Researcher: The surface this minibinder covers on a bacterial nitroreductase takes in several strands and the loops and helices around them.

The target sequence is: MRQQLIEEDLIMDDAISHALANDLTIDITTTGSKTGQPRRIEIWFHNLDGELYLTGLPGTTGWYANLCANPDFIFHLKESAQADLAARATPVLDPAMRRDIIARIQKKLGRSGDDLEDRVASSPLMKIELISE

The starting binder is: PPEVARDMSRETALRALREVLRRDFGFKPEAVDRIYAGMLKRRRSPGEAAFAIVRNVSEEFGDWSDEEIERRLREAA

Co-folded model of the target and the binder:
Amino acid sequence: MRQQLIEEDLIMDDAISHALANDLTIDITTTGSKTGQPRRIEIWFHNLDGELYLTGLPGTTGWYANLCANPDFIFHLKESAQADLAARATPVLDPAMRRDIIARIQKKLGRSGDDLEDRVASSPLMKIELISE
Amino acid sequence: PPEVARDMSRETALRALREVLRRDFGFKPEAVDRIYAGMLKRRRSPGEAAFAIVRNVSEEFGDWSDEEIERRLREAA
């Protein structure tokens, strides 16, 4: 019984785990900071050795403001698997951590890092924690 | 139709995507190929996949309107 349930959970978790490791494009549903209404957008996420991140352009972005006001959101897998995952966002504010994470995102994407210091100074960066259950 | 760039063949769309992402955003071609293959799994047409990828790249690394994205892809095609 226990072993069989673990294997079935691993099969379901395998599809989600594969998507988390290999997908790039998701949706997120955040709570509008001014309206309180759900806001669903398409965005990339970045998996760095099991740690999940969102980032974007320097300056004010709607999804970043929403997550700063309410860190709970829905992470929607939609590429290799479809799943709606409860999630919580935490801003990454320490400059050394920001530099490390942003450089690793760009390297994994296969993009040059010519704008690295500008992004370290001002880009939104959120670490995602998926909430169990 | 107003989305002529979105009607590209698979090969034309990939070639245009490689050029736009290399030239304007600094992506290596093998990275573009991997991202493109992932987007096609969602059953988007090749042109729609290329457009969606540039739009997501622009949201993260640029600030292009949809009209600018279509223009850049059409010119690179």
């Amino acid at each position: 019984m226990r072993q069989q349930l673990i294997e079935e959970d691993l099969i379901m978790d395998d599809a989600i785990s594969h998507a988390l490791a290999n997908d790039l494009t998701i949706d997120i549903t955040t709570t509008g900071s001014k309206t309180g209404q759900p806001r669903r957008i398409e965005i990339w996420f970045h998996n760095l050795d099991g740690e999940l991140y969102l980032t974007g352009l320097p300056g004010t972005t709607g999804w970043y403001a929403n997550l700063c006001a309410n860190p709970d959101f829905i992470f929607h897998l939609k590429e290799s698997a479809q799943a709606d995952l409860a999630a919580r966002a935490t801003p990454v504010l320490d400059p050394a951590m920001r530099r490390d994470i942003i450089a690793r995102i760009q390297k994994k994407l296969g993009r040059s890092g010519d704008d690295l210091e500008d992004r370290v100074a001002s880009s939104p960066l959120m670490k995602i924690e998926l909430i169990s259950e | 139709p107003p989305e002529v760039a979105r009607d590209m063949s698979r090969e034309t769309a990939l070639r245009a995507l490689r050029e736009v992402l290399r030239r304007d955003f600094g992506f290596k071609p093998e990275a573009v190929d991997r991202i493109y293959a992932g987007m096609l799994k969602r059953r988007r047409s090749p042109g729609e996949a290329a457009f969606a990828i540039v739009r997501n790249v622009s949201e993260e690394f640029g600030d292009w309107s949809d009209e600018e994205i279509e223009r850049r892809l059409r010119e690179a095609a």

How do the two meet?

Modeller: Every structure and outcome here reflects a computed view of the interface rather than a laboratory measurement. Binder residues 25 to 28 follow the target loop from Gly110 to Ser112, making backbone hydrogen bonds. The binder's third and fourth helices meet over target Trp44, the third extending to target Glu79 and the fourth to target Arg119. Each mutant is built from, and compared with, the best design so far, the incumbent.

Researcher: What does E60V do?

Modeller: It ranks worse. Binder Glu60, in the fourth helix, hydrogen-bonds to target His46 and Arg119 and rests against Thr55. With valine there is no reliable placement of the binder, so the cause is uncertain. The starting design stays.

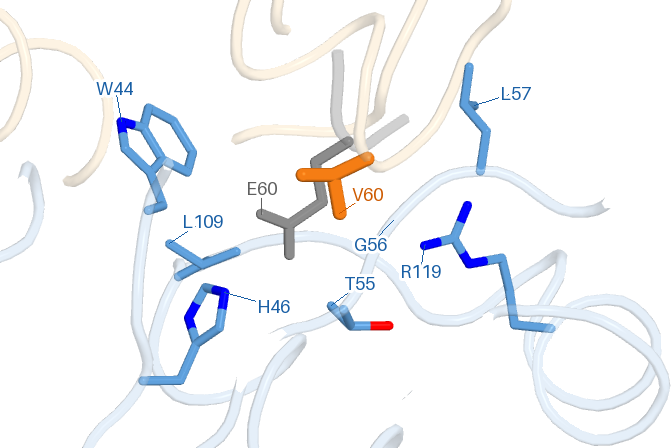
E60V is shown with the old side chain gray, the new one orange and target residues blue, including His46, Thr55 and Arg119. The close-ups each come from a single predicted structure, whose polar contacts are dashed; the text counts only contacts that most of the models share.

Researcher: And F27M/E59I?

Modeller: The ranking is essentially unchanged, so neither swap is kept. In the binder's loop, methionine lies against target Leu109 and Arg111 as phenylalanine does, suggesting another nonpolar group can serve. Binder position 59 stays peripheral. Binder Arg42 gains a salt bridge to target Glu79 but loses a hydrogen bond to the Lys78 backbone.

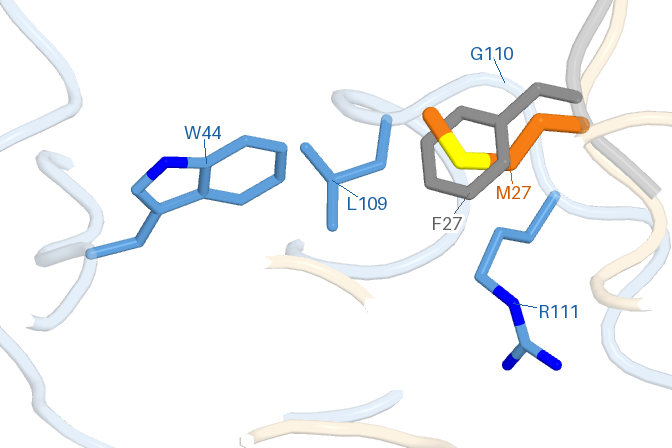
F27M appears with target Trp44, Leu109, Gly110 and Arg111.

Researcher: What about D63S?

Modeller: It ranks about level and is not carried forward. Either side chain in this binder loop only grazes target Leu57, so the charge probably matters little.

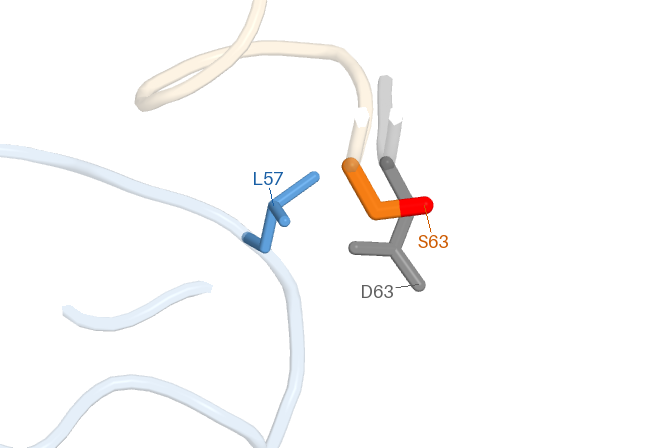
D63S is drawn beside target Leu57.

Researcher: How does R42F/E60V fare?

Modeller: The modelled interaction gets much stronger, making this the incumbent. In the binder's third helix, Arg42's hydrogen bonds to the target backbone give way to Phe42 lying against target Glu79 and Ser80. Binder Val60 makes a backbone hydrogen bond with target Leu57, while binder Met39 and Ile53 settle onto target Trp44. Since E60V alone ranks worse, phenylalanine seems important, whether independently or together with valine.

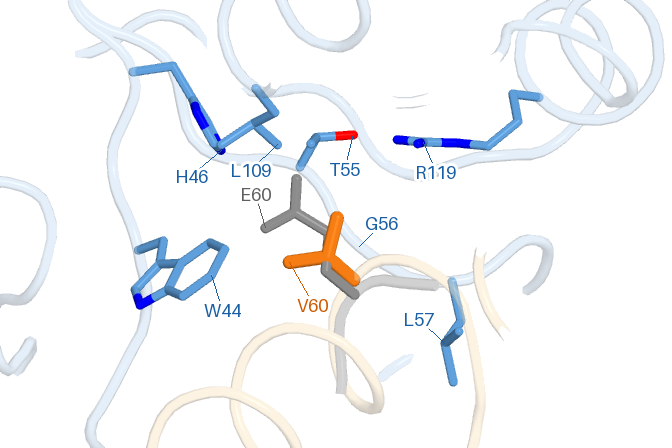
The E60V swap of this pair is shown with target residues including Thr55, Leu57 and Arg119.

Researcher: What happens with G62F?

Modeller: That mutant ranks lower. Binder position 62, in the fourth helix, still only brushes target Leu57, while its neighbour Phe61 loses contact with target Gln106 and Leu109. Replacing glycine may disturb the local backbone.

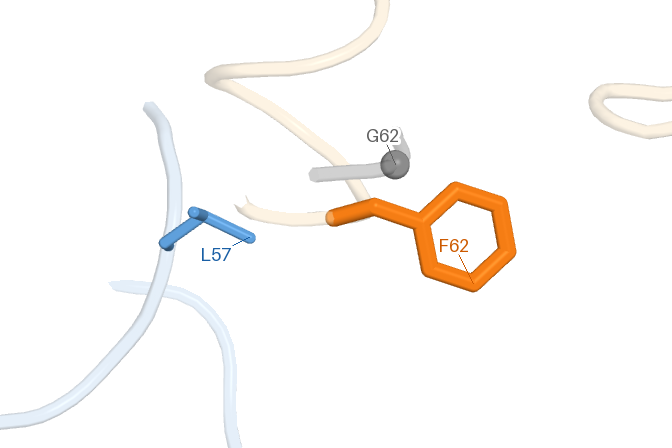
G62F appears next to target Leu57.

Researcher: And F27Q/G62L?

Modeller: It is far inferior by the score. In the incumbent, Phe27 leans on target Leu109 and Arg111, and binder Gly62 is marginal. The mutant cannot be positioned with confidence, and this pair alone cannot separate the two swaps' effects.

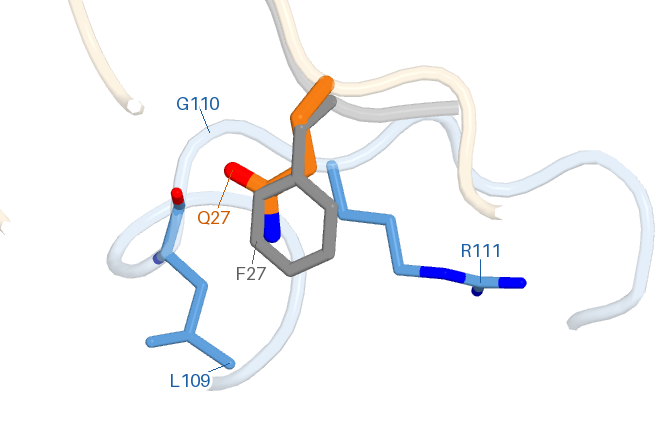
F27Q, with the mutant laid onto the earlier design's pose, is shown by target Leu109, Gly110 and Arg111.

Researcher: What does S58W give?

Modeller: A weaker modelled interaction. Serine and tryptophan at this fourth-helix position both hardly reach target Leu57. Binder Asp63 loses its contact with that leucine, so the added bulk may unsettle its surroundings.

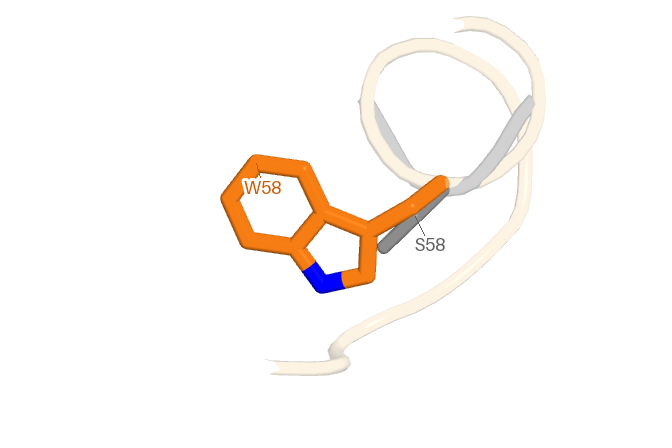
S58W is shown with no target residue near enough to draw.

Researcher: How about F42G?

Modeller: It ranks far worse. The binder loses the ring that covers target Glu79 and Ser80, and no dependable arrangement of the complex emerges. Lost packing is a plausible cause, and glycine may also loosen the helix.

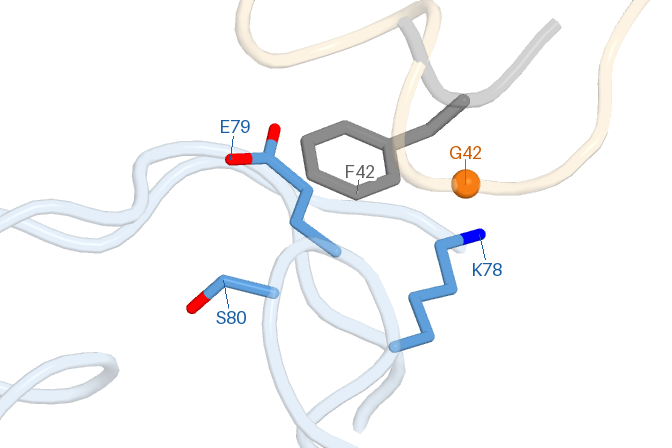
F42G appears with target Lys78, Glu79 and Ser80.

Researcher: And G38H?

Modeller: This ranks higher and becomes the incumbent. Binder Gly38, in the third helix, has no consistent partner, whereas histidine reaches target Asp23 and Glu79 and hydrogen-bonds to the latter. A polar ring appears to suit this acidic patch, even though binder Met39 leaves target Trp44.

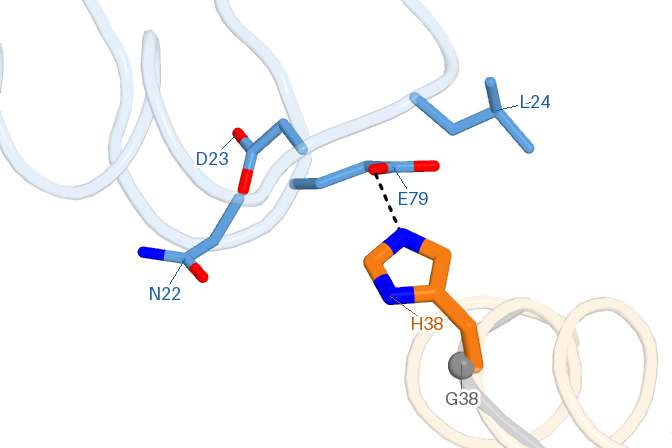
G38H is drawn with target Asn22, Asp23, Leu24 and Glu79.

Researcher: What does F27Q do alone?

Modeller: The modelled interaction gets much weaker. Glutamine still touches target Arg111, but replaces packing against Leu109 with a hydrogen bond to its backbone. Binder Gly26 loses its backbone bond to target Ser112, and binder Ala31 leaves target Gly110. A nonpolar side chain here probably helps hold the two loops together.

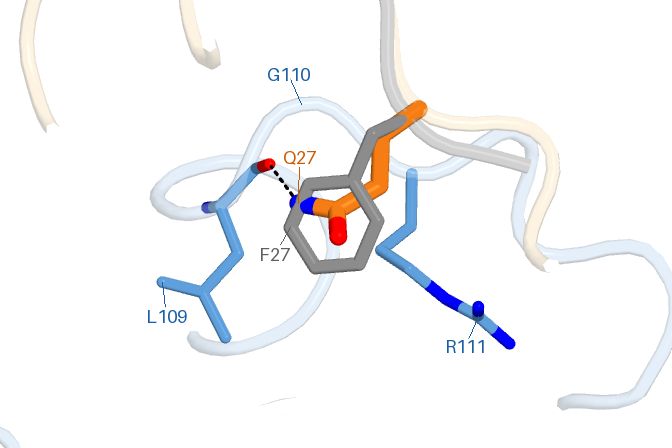
F27Q is shown beside target Leu109, Gly110 and Arg111.

Researcher: Where does F42A land?

Modeller: Far lower in the ranking. Alanine scarcely reaches target Glu79 and misses Ser80, both of which phenylalanine covers. Because alanine favors helices, the missing ring explains this and the glycine result better than helix loosening does.

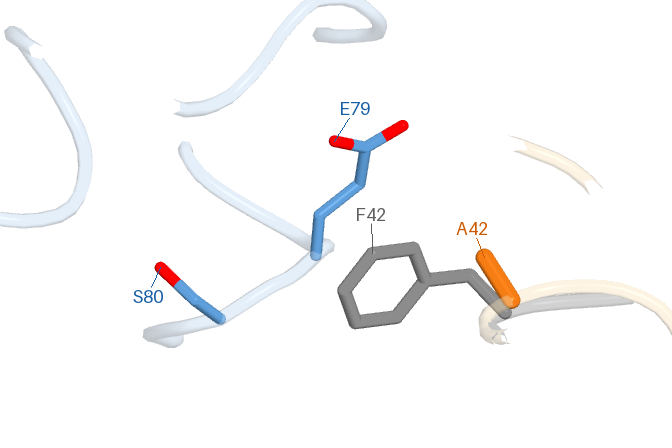
F42A appears with target Glu79 and Ser80.

Researcher: What about N56V/G62M?

Modeller: The pair is inferior by the score. Binder Asn56, in the fourth helix, hydrogen-bonds to target Glu42 and touches Trp44. Valine fits against target Glu42, Ile43 and Trp44 but cannot make that bond, while binder Met62 only skims target Thr60. The lost bond, the lost glycine or both could be responsible.

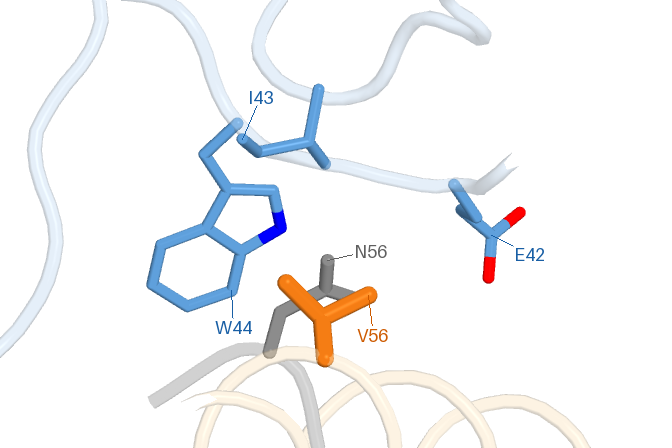
N56V is drawn with target Glu42, Ile43 and Trp44.

Researcher: And R43F/N56D?

Modeller: It ranks much worse. Arg43, in a binder loop, forms a salt bridge with target Glu42, while phenylalanine finds no lasting contact. Binder Asp56 hydrogen-bonds to target Trp44 but puts a negative charge beside that same glutamate. Both swaps plausibly worsen the charge match, and binder residues 27, 38 and 42 also lose some packing.

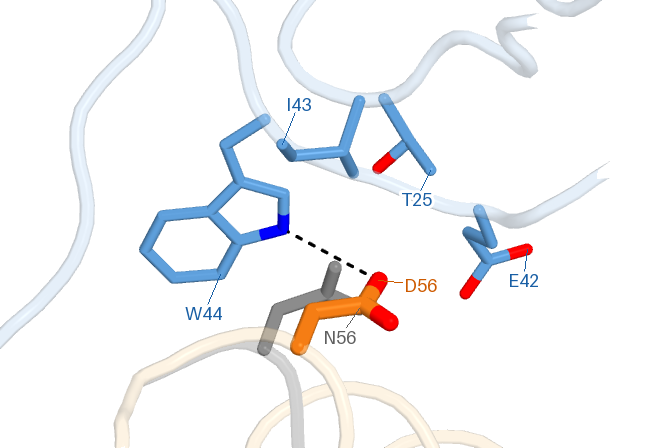
N56D is shown with target Thr25, Glu42, Ile43 and Trp44.

Researcher: How does F61Y fare?

Modeller: It is superior by the score and takes over as incumbent. Tyrosine, in the fourth helix, keeps phenylalanine's packing against target Arg111 and Arg119, but loses the Leu109 contact and a backbone hydrogen bond with Arg119. A more polar ring may suit the arginines, though the contacts do not explain the gain.

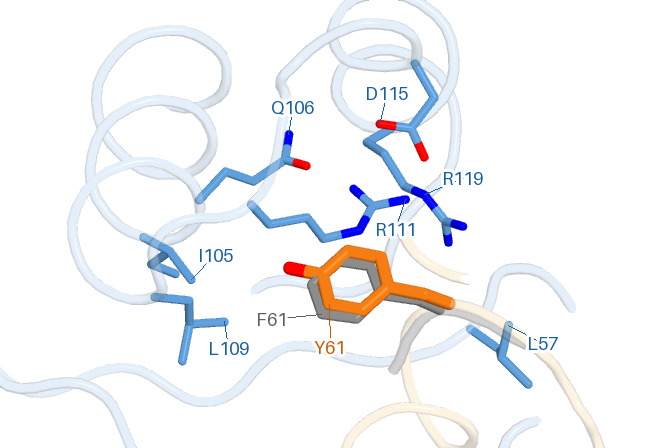
F61Y appears among target residues including Leu109, Arg111, Asp115 and Arg119.

Researcher: What happens with R43G?

Modeller: The modelled interaction weakens. Binder Arg43's salt bridge to target Glu42 disappears. Binder Arg44 takes it over, along with the closeness to positively charged target Lys78, but apparently compensates only partly.

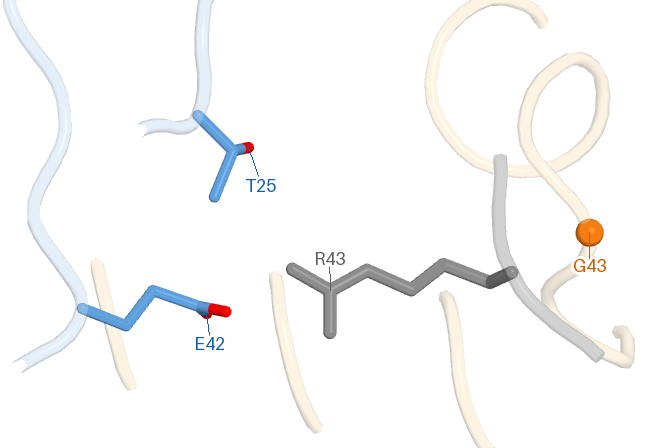
R43G is drawn with target Thr25 and Glu42.

Researcher: And H38N?

Modeller: That ranks far lower. Asparagine makes only glancing contact with target Glu79, losing histidine's hydrogen bond there and its packing against Asp23. Polarity alone seems insufficient without the ring's reach and shape.

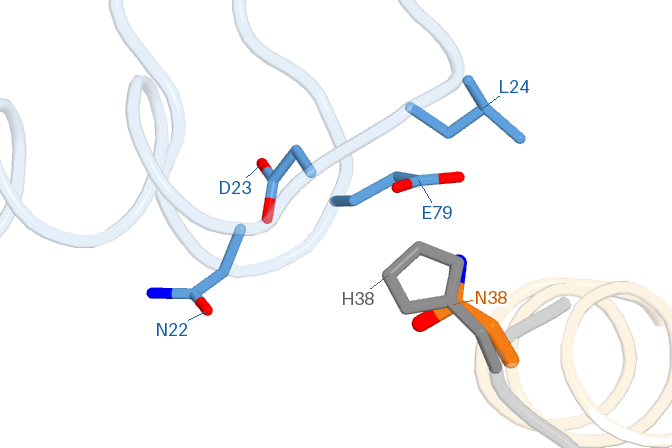
H38N is shown with target Asn22, Asp23, Leu24 and Glu79.

Researcher: What does F42L do?

Modeller: It makes the modelled interaction much weaker. Leucine keeps contact with target Glu79 but loses Ser80. This suggests the site needs a broad, flat ring, beyond simple hydrophobicity.

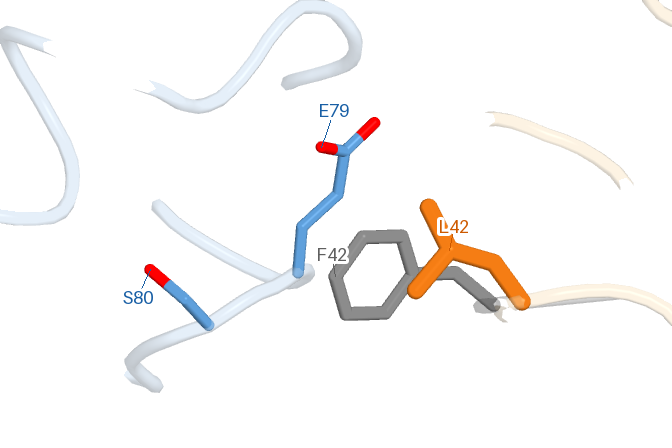
F42L appears beside target Glu79 and Ser80.

Researcher: Which design is best overall?

Modeller: The incumbent carrying G38H/R42F/E60V/F61Y, which ranks far better than the start and has a confidently predicted interface.

Its sequence is: PPEVARDMSRETALRALREVLRRDFGFKPEAVDRIYAHMLKFRRSPGEAAFAIVRNVSEVYGDWSDEEIERRLREAA

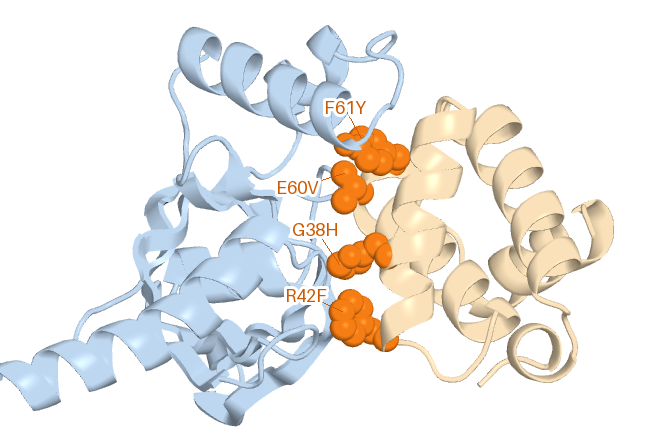
The whole final complex shows the target pale blue and the binder pale orange, with side chains that differ from the start as orange spheres.

Researcher: So what does this target want from a binder?

Modeller: The predictions favor phenylalanine at binder position 42, over target Glu79 and Ser80, and histidine at binder 38, reaching target Asp23 and Glu79. They favor a nonpolar side chain at binder 27, against target Leu109 and Arg111, flanked by backbone hydrogen bonds. Binder Ile35, Ile53 and Val57 cover target Trp44, while binder Arg43 and Asn56 offer target Glu42 a positive charge and a neutral hydrogen-bond donor. Tyrosine is preferred at binder 61, by the target's arginines, and Val60 is supported only alongside Phe42.

They disfavor small or aliphatic replacements for binder Phe42, asparagine at 38, glutamine at 27, removing Arg43, and bulk at 58 or 62. An acidic group beside target Glu42 also looks unfavorable, though that evidence comes from a paired swap.